Student: The starting design is a 75-residue minibinder against a YfbR-like 5'-deoxynucleotidase from Enterobacterales.

Target: MSNSNFGFLALALRQRLIKRWSLMHSVQPESVLEHSAVVTLLSYLAGNIAIQQGKSVDLAVMLAHASLHDAAEVLCSDVVTPVKKANAVLQREFERLEKAAEDKLIQTLPEELQDAVAIAFAPGGYEQSLVKACDTYSAYIKLNRPGNPGD

Starting binder: MTYAELKDLMLKKAKEAKSVEEYYIKLLAFFLVFAVQFPEKKDDDEITDEEAKEALSIAENLINKSIEQYKKLNQ

Predicted complex (target, then binder):
Amino acid sequence: MSNSNFGFLALALRQRLIKRWSLMHSVQPESVLEHSAVVTLLSYLAGNIAIQQGKSVDLAVMLAHASLHDAAEVLCSDVVTPVKKANAVLQREFERLEKAAEDKLIQTLPEELQDAVAIAFAPGGYEQSLVKACDTYSAYIKLNRPGNPGD
Amino acid sequence: MTYAELKDLMLKKAKEAKSVEEYYIKLLAFFLVFAVQFPEKKDDDEITDEEAKEALSIAENLINKSIEQYKKLNQ
Repeated sequence: MSNSNFGFLALALRQRLIKRWSLMHSVQPESVLEHSAVVTLLSYLAGNIAIQQGKSVDLAVMLAHASLHDAAEVLCSDVVTPVKKANAVLQREFERLEKAAEDKLIQTLPEELQDAVAIAFAPGGYEQSLVKACDTYSAYIKLNRPGNPGD
Repeated sequence: MTYAELKDLMLKKAKEAKSVEEYYIKLLAFFLVFAVQFPEKKDDDEITDEEAKEALSIAENLINKSIEQYKKLNQ
């Protein structure tokens, strides 16, 4: 009798439990899953703007990347950017840890889905750069909201 | 100017909005257009005058259309 497994979906849904911004007094926390939804929405709008300008954009790959880009945090925790970028050695080790976590998540998928999800984690090119820019933008808009603390 | 300076300038322009809704329309348009035009620029990278002018023109057109549509929905 096989042991019950936490498959890919069970692990990915743990993103609901990881809170971002919890150390920022004036910023309301959001889960990693909520963040990924915002980045996916921004990426869809930005991708379509790029297409209208004549750029070649694989929207399916870009949106898959946006939706999955932080999924590895369920295995390797949310480490704040200043810690990750403290020096080049530390940055490389966090990248290796994140890659290993992604590889473990991929291994929890049926074989038929593994290649597509591997591409979604690291599509490269314009699609990956655009999602990263949208990720940065999502943080910028959250930190620059008009004040309305009495809501 | 640097990319950081361009983003700060546009944030200041967005904050001149007369409503929360107009602020978010401007903010979304500026940053989405900047993401499309400058996806690999770092904060210290230079933005040429021509690059800034093109990005601002695209963003302003998107802002004007978005404000017009938002006002129609709230008549």

How does the binder sit?

Tutor: Mostly on its second helix. Binder L32 and V36 cover a nonpolar patch around target L42, L45, A46, I49 and A50, while binder F31 lies against target Y137 and Y140. At one end, binder Y23 and Y24 reach target P146; at the other, binder P39 and E40 meet target S129. Every structure and outcome here reflects a computed prediction, not a laboratory measurement.

Student: How would L to D at position 28, in helix 2, change engagement?

Tutor: It greatly strengthens predicted engagement. The leucine only grazes target L42, whereas the aspartate hydrogen-bonds to target Y137, plausibly making better use of the position, although binder Y23 loses its contacts. This candidate becomes the running best.

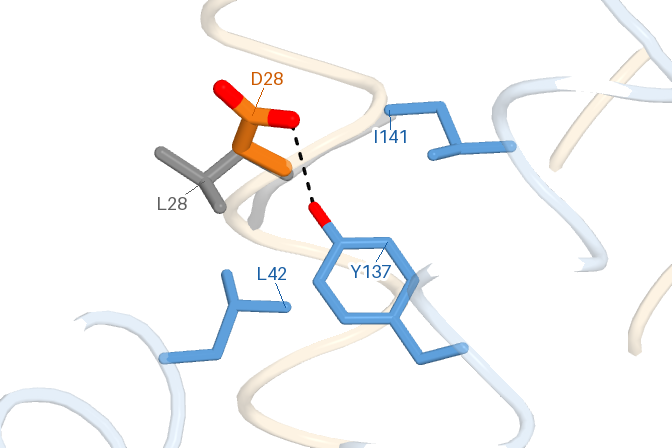
L to D at position 28, with the old side chain gray, the new one orange, and target L42, Y137 and I141 blue. Here and below, any dashes link polar atoms that lie close in one sampled model; the text follows the consensus of the predictions, so the two can differ.

Student: Could D to V at position 28, F to E at 31 and V to M at 36 boost binding?

Tutor: No, predicted binding falls sharply. No reliable pose emerges, so contacts cannot explain it. Removing a hydrogen bond and putting charge against aromatic rings are both suspects.

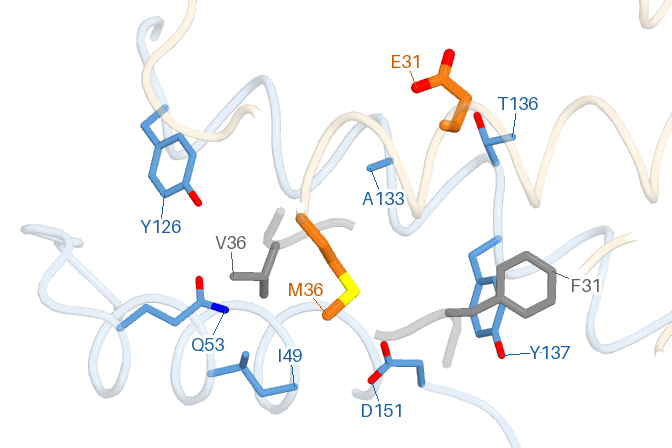
V to M at position 36 and F to E at 31, with target I49, Y126 and Y137.

Student: Would Y to L at position 3 with Y to N at 24 be preferred over the running best?

Tutor: Yes, it is predicted to bind better, and both mutations carry forward. In helix 1, L3 brushes target Y137, where the tyrosine had no steady contact. In helix 2, N24 replaces packing against target R145 with a hydrogen bond. Binder D28 loses its bond to target Y137 but has a salt bridge with R145 in this design. Neither mutation can take sole credit.

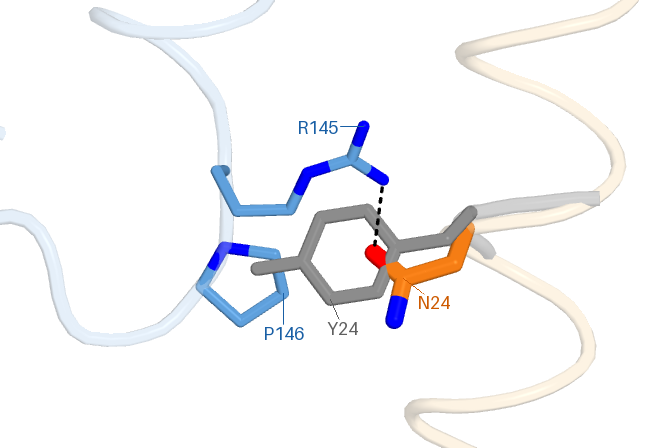
Y to N at position 24, with target R145 and P146.

Student: Would you keep or drop L to H at position 32?

Tutor: Drop it; predicted binding suffers badly. Histidine keeps the leucine's contacts with target L45, A46 and I49 and hydrogen-bonds to the L42 backbone. Burying a polar ring in this greasy patch probably costs more than that bond repays.

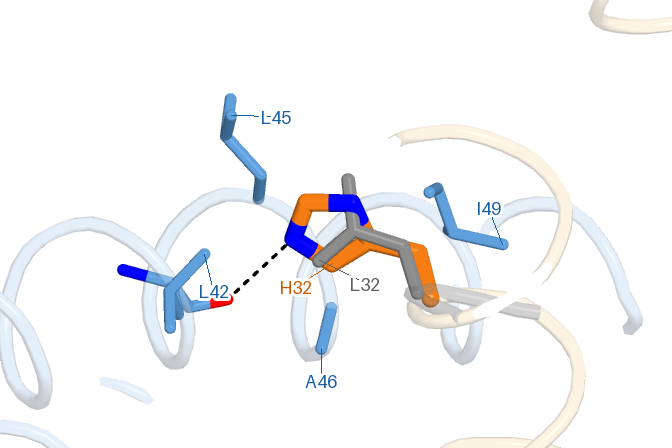
L to H at position 32, with target L42, L45, A46 and I49.

Student: How would K to R at position 7, in helix 1, change engagement?

Tutor: Predicted engagement stays about level. Lysine rests against target Y137 and Y140, while arginine concentrates on Y140 and adds a hydrogen bond there. It looks like an even trade, and the running best keeps lysine.

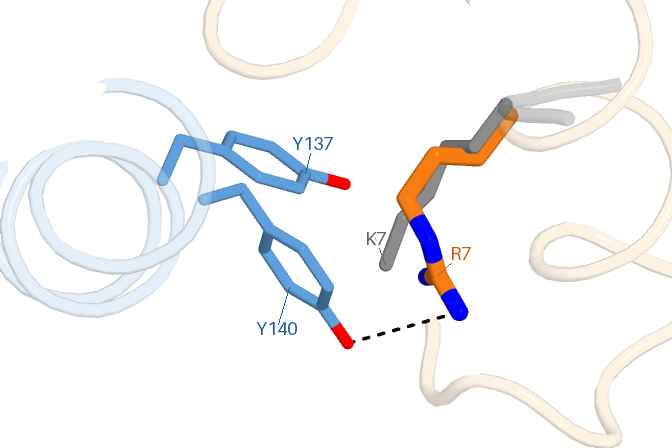
K to R at position 7, with target Y137 and Y140.

Student: Could V to F at position 36 boost binding?

Tutor: No, it is expected to reduce binding. The ring retains valine's contacts with target A46, I49 and A50 and extends to Q53, K55 and L130, but binder Q37 loses its hydrogen bond to target Q53. The extra bulk may crowd the site.

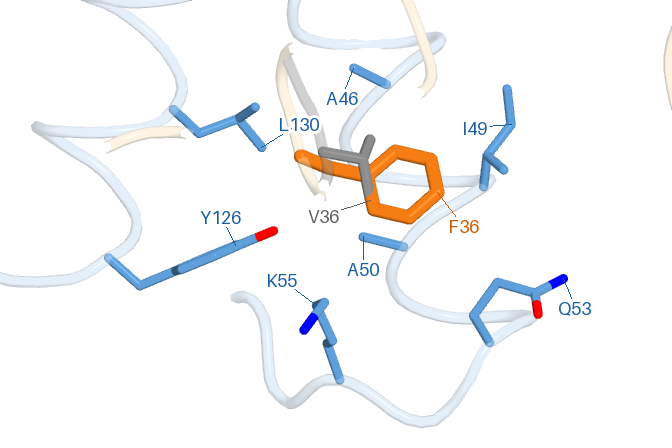
V to F at position 36, with target I49, Q53, K55 and L130.

Student: Would L to Q at position 27, V to G at 36 and E to Q at 40 be preferred?

Tutor: No, the running best is predicted to bind better. Glycine keeps the backbone hydrogen bond to target Y126 but gives up valine's packing. Binder Q27 moves from target N144 and R145 to Y137 and Y140, and binder Q40, in a loop, lacks glutamate's bond to target S129. The pose also shifts, so blame is hard to assign.

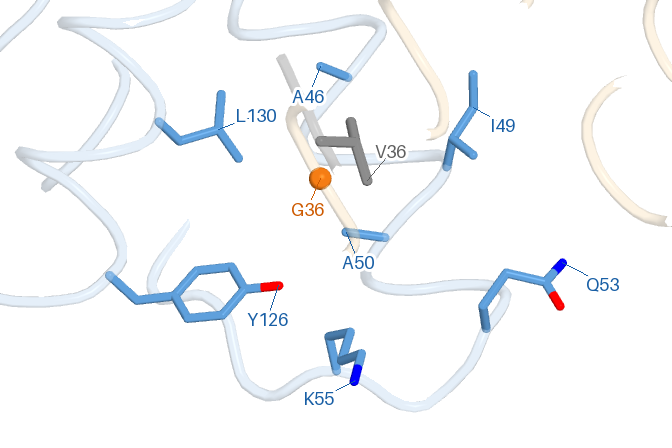
V to G at position 36, with target A46, I49, A50 and Y126.

Student: Would you keep V to L at position 36?

Tutor: Drop it; modelled binding suffers greatly. Leucine still meets target A46, I49 and A50, but the backbone bond to Y126 disappears, and binder L32 loses target L42 and I49. Valine's compact shape seems to matter as well as its hydrophobicity.

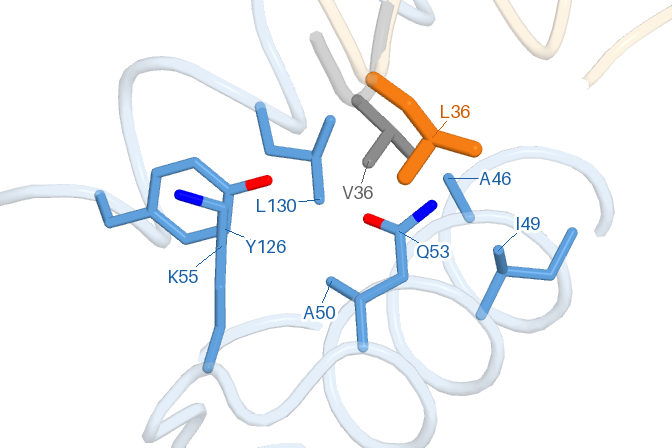
V to L at position 36, with target A46, I49, A50 and Y126.

Student: How would L to Y at position 3, L to S at 11 and A to Y at 35 change engagement?

Tutor: They greatly weaken predicted engagement. Binder Y3 has no steady partner, and S11 trades packing on target N144 for a hydrogen bond to Y140. Binder Y35 meets target A133 and Y137 just as alanine does, perhaps forcing a large ring into a small space, though its effect isn't isolated.

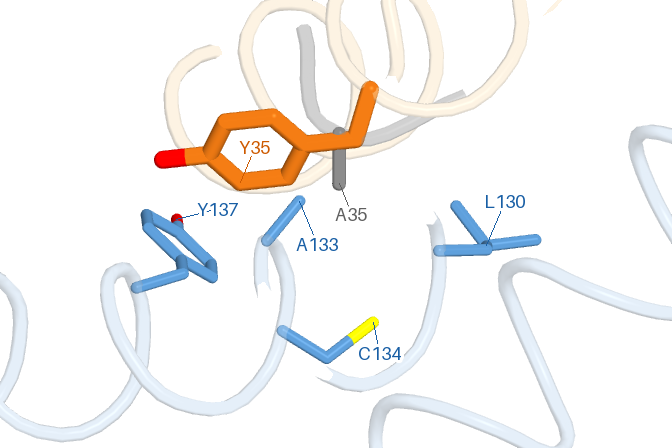
A to Y at position 35, with target A133, C134 and Y137.

Student: Could V to A at position 20, D to P at 28 and L to P at 62 boost binding?

Tutor: No, computed binding drops steeply. The binder loses V20's contact with target P146, D28's salt bridge with target R145, and L62's contact with target I49. Prolines may also distort binder helices 2 and 3, since they cannot donate a backbone hydrogen bond.

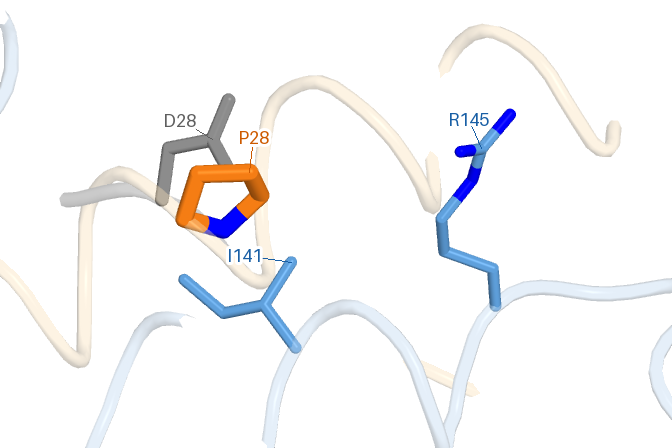
D to P at position 28, with target I141 and R145.

Student: Would L to Q at position 32 with L to S at 62 be preferred?

Tutor: No, the running best is predicted to bind far better, and this candidate has no dependable placement. Both leucines touch target I49, so polar replacements presumably leave that nonpolar patch poorly matched.

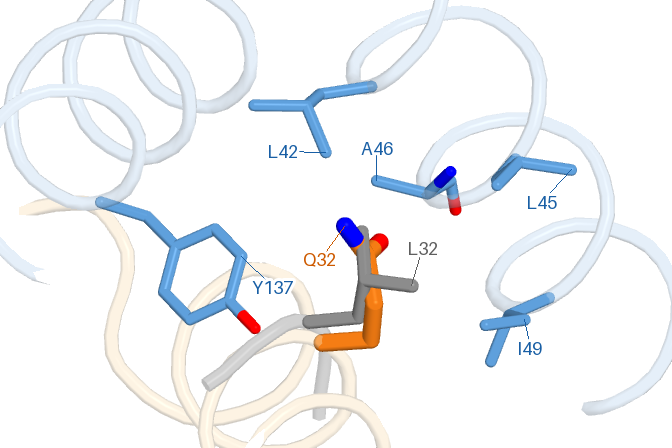
L to Q at position 32, with target L42, L45, A46 and I49.

Student: Would you keep K to R at position 7, L to M at 32 and F to L at 34?

Tutor: Keep them; predicted binding improves, making this the running best. Binder R7 hydrogen-bonds to target Y140. Flexible, nonpolar M32 covers target L42, L45 and I49, though no longer A46, and binder L34 preserves the contact with target Y137. Binder L27 also gains target I141. Arginine alone makes little difference, which points to the other mutations or to the combination.

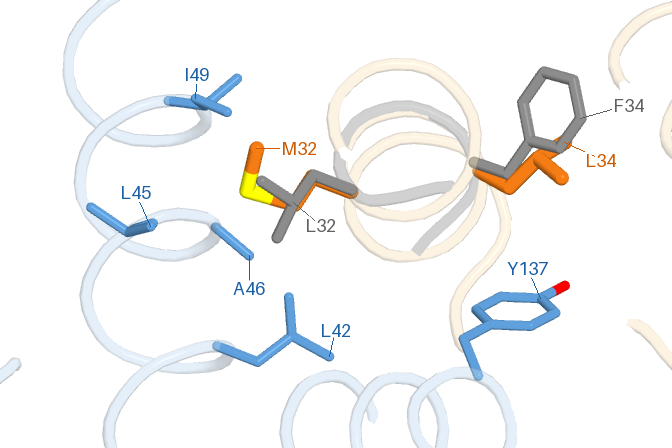
L to M at position 32 and F to L at 34, with target L42, L45, I49 and Y137.

Student: How would L to I at position 3 and L to A at 27 change engagement?

Tutor: Predicted engagement weakens greatly. Position 3 only skims target Y137 either way, but alanine loses the leucine's hold on target I141, N144 and R145. That missing reach is a plausible cause, though the mutations come together.

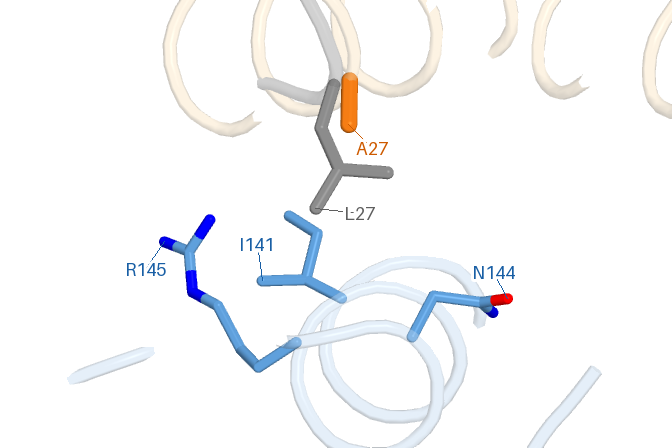
L to A at position 27, with target I141, N144 and R145.

Student: Could D to E at position 28 and L to D at 34 boost binding?

Tutor: No, binding is expected to be much weaker. Glutamate keeps the charge yet loses the salt bridge to target R145, suggesting that length matters. Binder D34 gives up the packing against target Y137, and binder R7 lets go of target Y140.

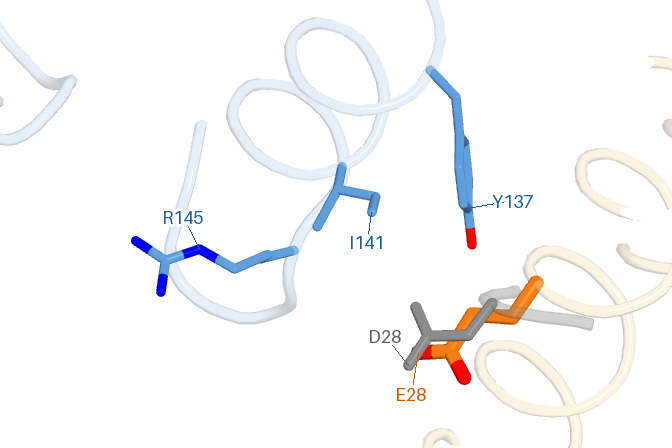
D to E at position 28, with target Y137, I141 and R145.

Student: Would D to I at position 28 with V to W at 36 be preferred?

Tutor: No, the prediction strongly favors the running best. Isoleucine cannot form the salt bridge and finds no steady partner. Tryptophan loses target A46 and reaches Q53 and K55, as though too large for valine's seat.

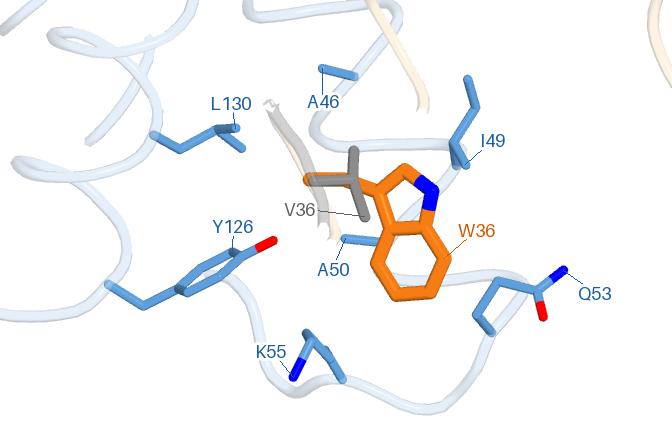
V to W at position 36, with target A46, I49, Q53 and K55.

Student: Would you keep L to Q at position 11, F to E at 31 and Q to R at 37?

Tutor: Drop them; predicted binding suffers heavily. Binder Q11 gains a hydrogen bond to target Y140, but binder R37 loses glutamine's bond to target Q53. Binder E31 stays against target Y137 and Y140 while losing I141, and a carboxylate probably suits that surface less well than a ring.

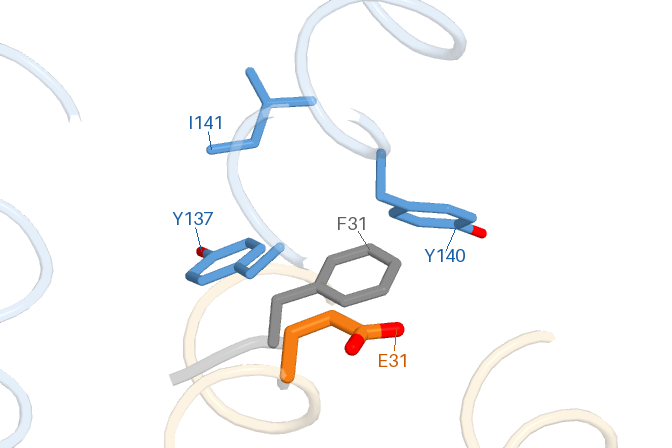
F to E at position 31, with target Y137, Y140 and I141.

Student: How would L to F at position 3, D to Y at 28 and P to W at 39 change engagement?

Tutor: Modelled engagement is far weaker, with no trustworthy pose to inspect. The mutations remove the charge that pairs with target R145 and the loop proline that rests on target Y126 and S129. Either could matter.

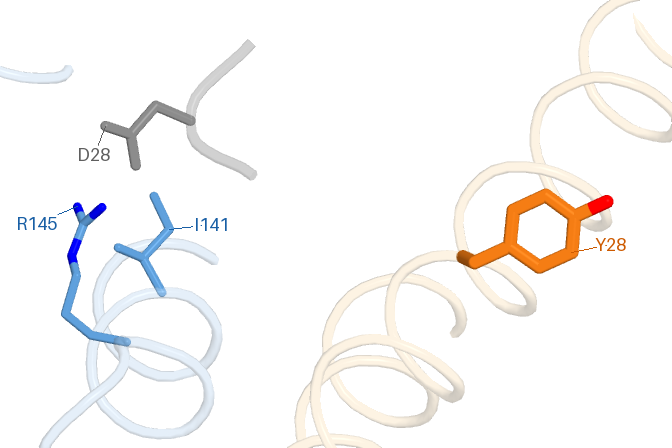
D to Y at position 28, laid onto the earlier design's pose, with target I141 and R145.

Student: Could R to E at position 7, L to V at 27 and A to L at 35 boost binding?

Tutor: No, predicted binding is much reduced. Binder E7 loses target Y140, and the shorter V27 loses target I141, N144 and R145. Binder L35 adds target C134 to alanine's contacts, but its bulk may hold the helices apart.

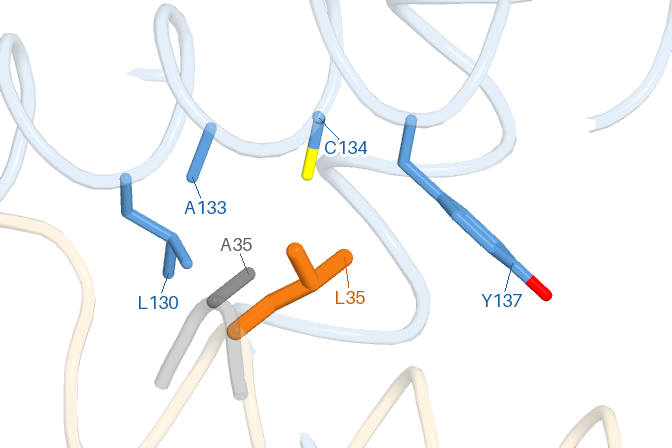
A to L at position 35, with target A133, C134 and Y137.

Student: Would A to D at position 35 be preferred?

Tutor: No, the running best is expected to bind far better. Aspartate keeps target A133 and Y137 and adds C134, yet binder L27 and F31 both lose target I141. This close approach probably tolerates extra size and buried charge poorly.

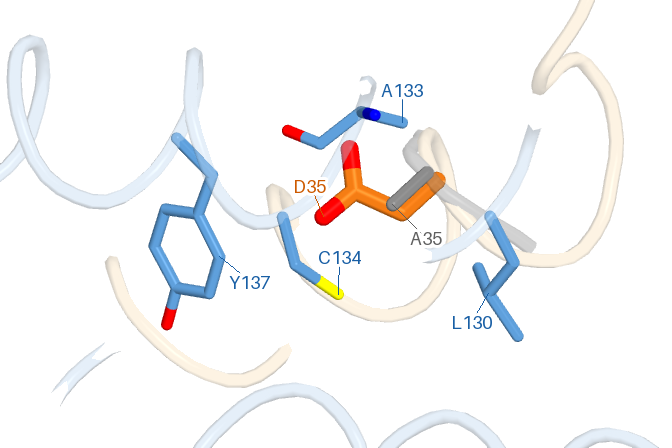
A to D at position 35, with target A133, C134 and Y137.

Student: Which design comes out best overall?

Tutor: The one combining Y to L at position 3, K to R at 7, Y to N at 24, L to D at 28, L to M at 32 and F to L at 34. It is predicted to bind far better than the start, with a confidently modelled interface.

Final binder: MTLAELRDLMLKKAKEAKSVEEYNIKLDAFFMVLAVQFPEKKDDDEITDEEAKEALSIAENLINKSIEQYKKLNQ

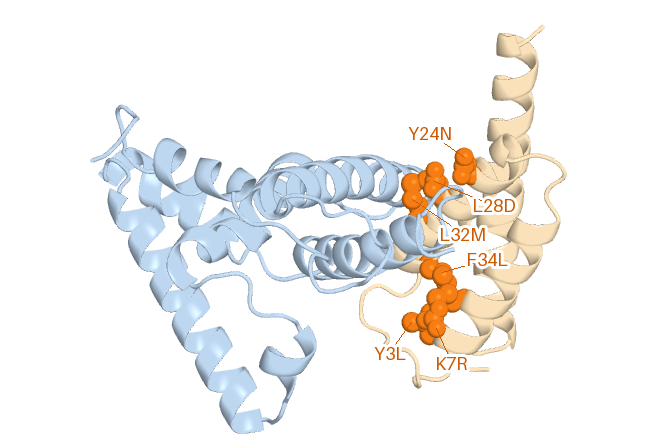
The final complex, target pale blue and binder pale orange, with side chains that differ from the start as orange spheres.

Student: What does this target want from a binder?

Tutor: The predictions favor a closely fitted, mostly nonpolar face on helix 2. That means leucine at 27 and phenylalanine at 31 around target I141, and methionine or leucine at 32 against target L42, L45 and I49, supported by binder L34 and L62. They favor small alanine at 35 and compact valine at 36, with its backbone bond to target Y126.

Among polar positions, aspartate at 28 has the clearest support, since its gain appears alone. In the final design it joins binder N24 at target R145, while binder R7 and Q37 hydrogen-bond to target Y140 and Q53 respectively.

The predictions disfavor polar residues at 32, charge at 35 and larger side chains at 36. Less certainly, because those mutations come in groups, they also disfavor shortening 27, replacing D28, acids at 31 or 34, bulk at 35, glycine at 36 and prolines within the helices.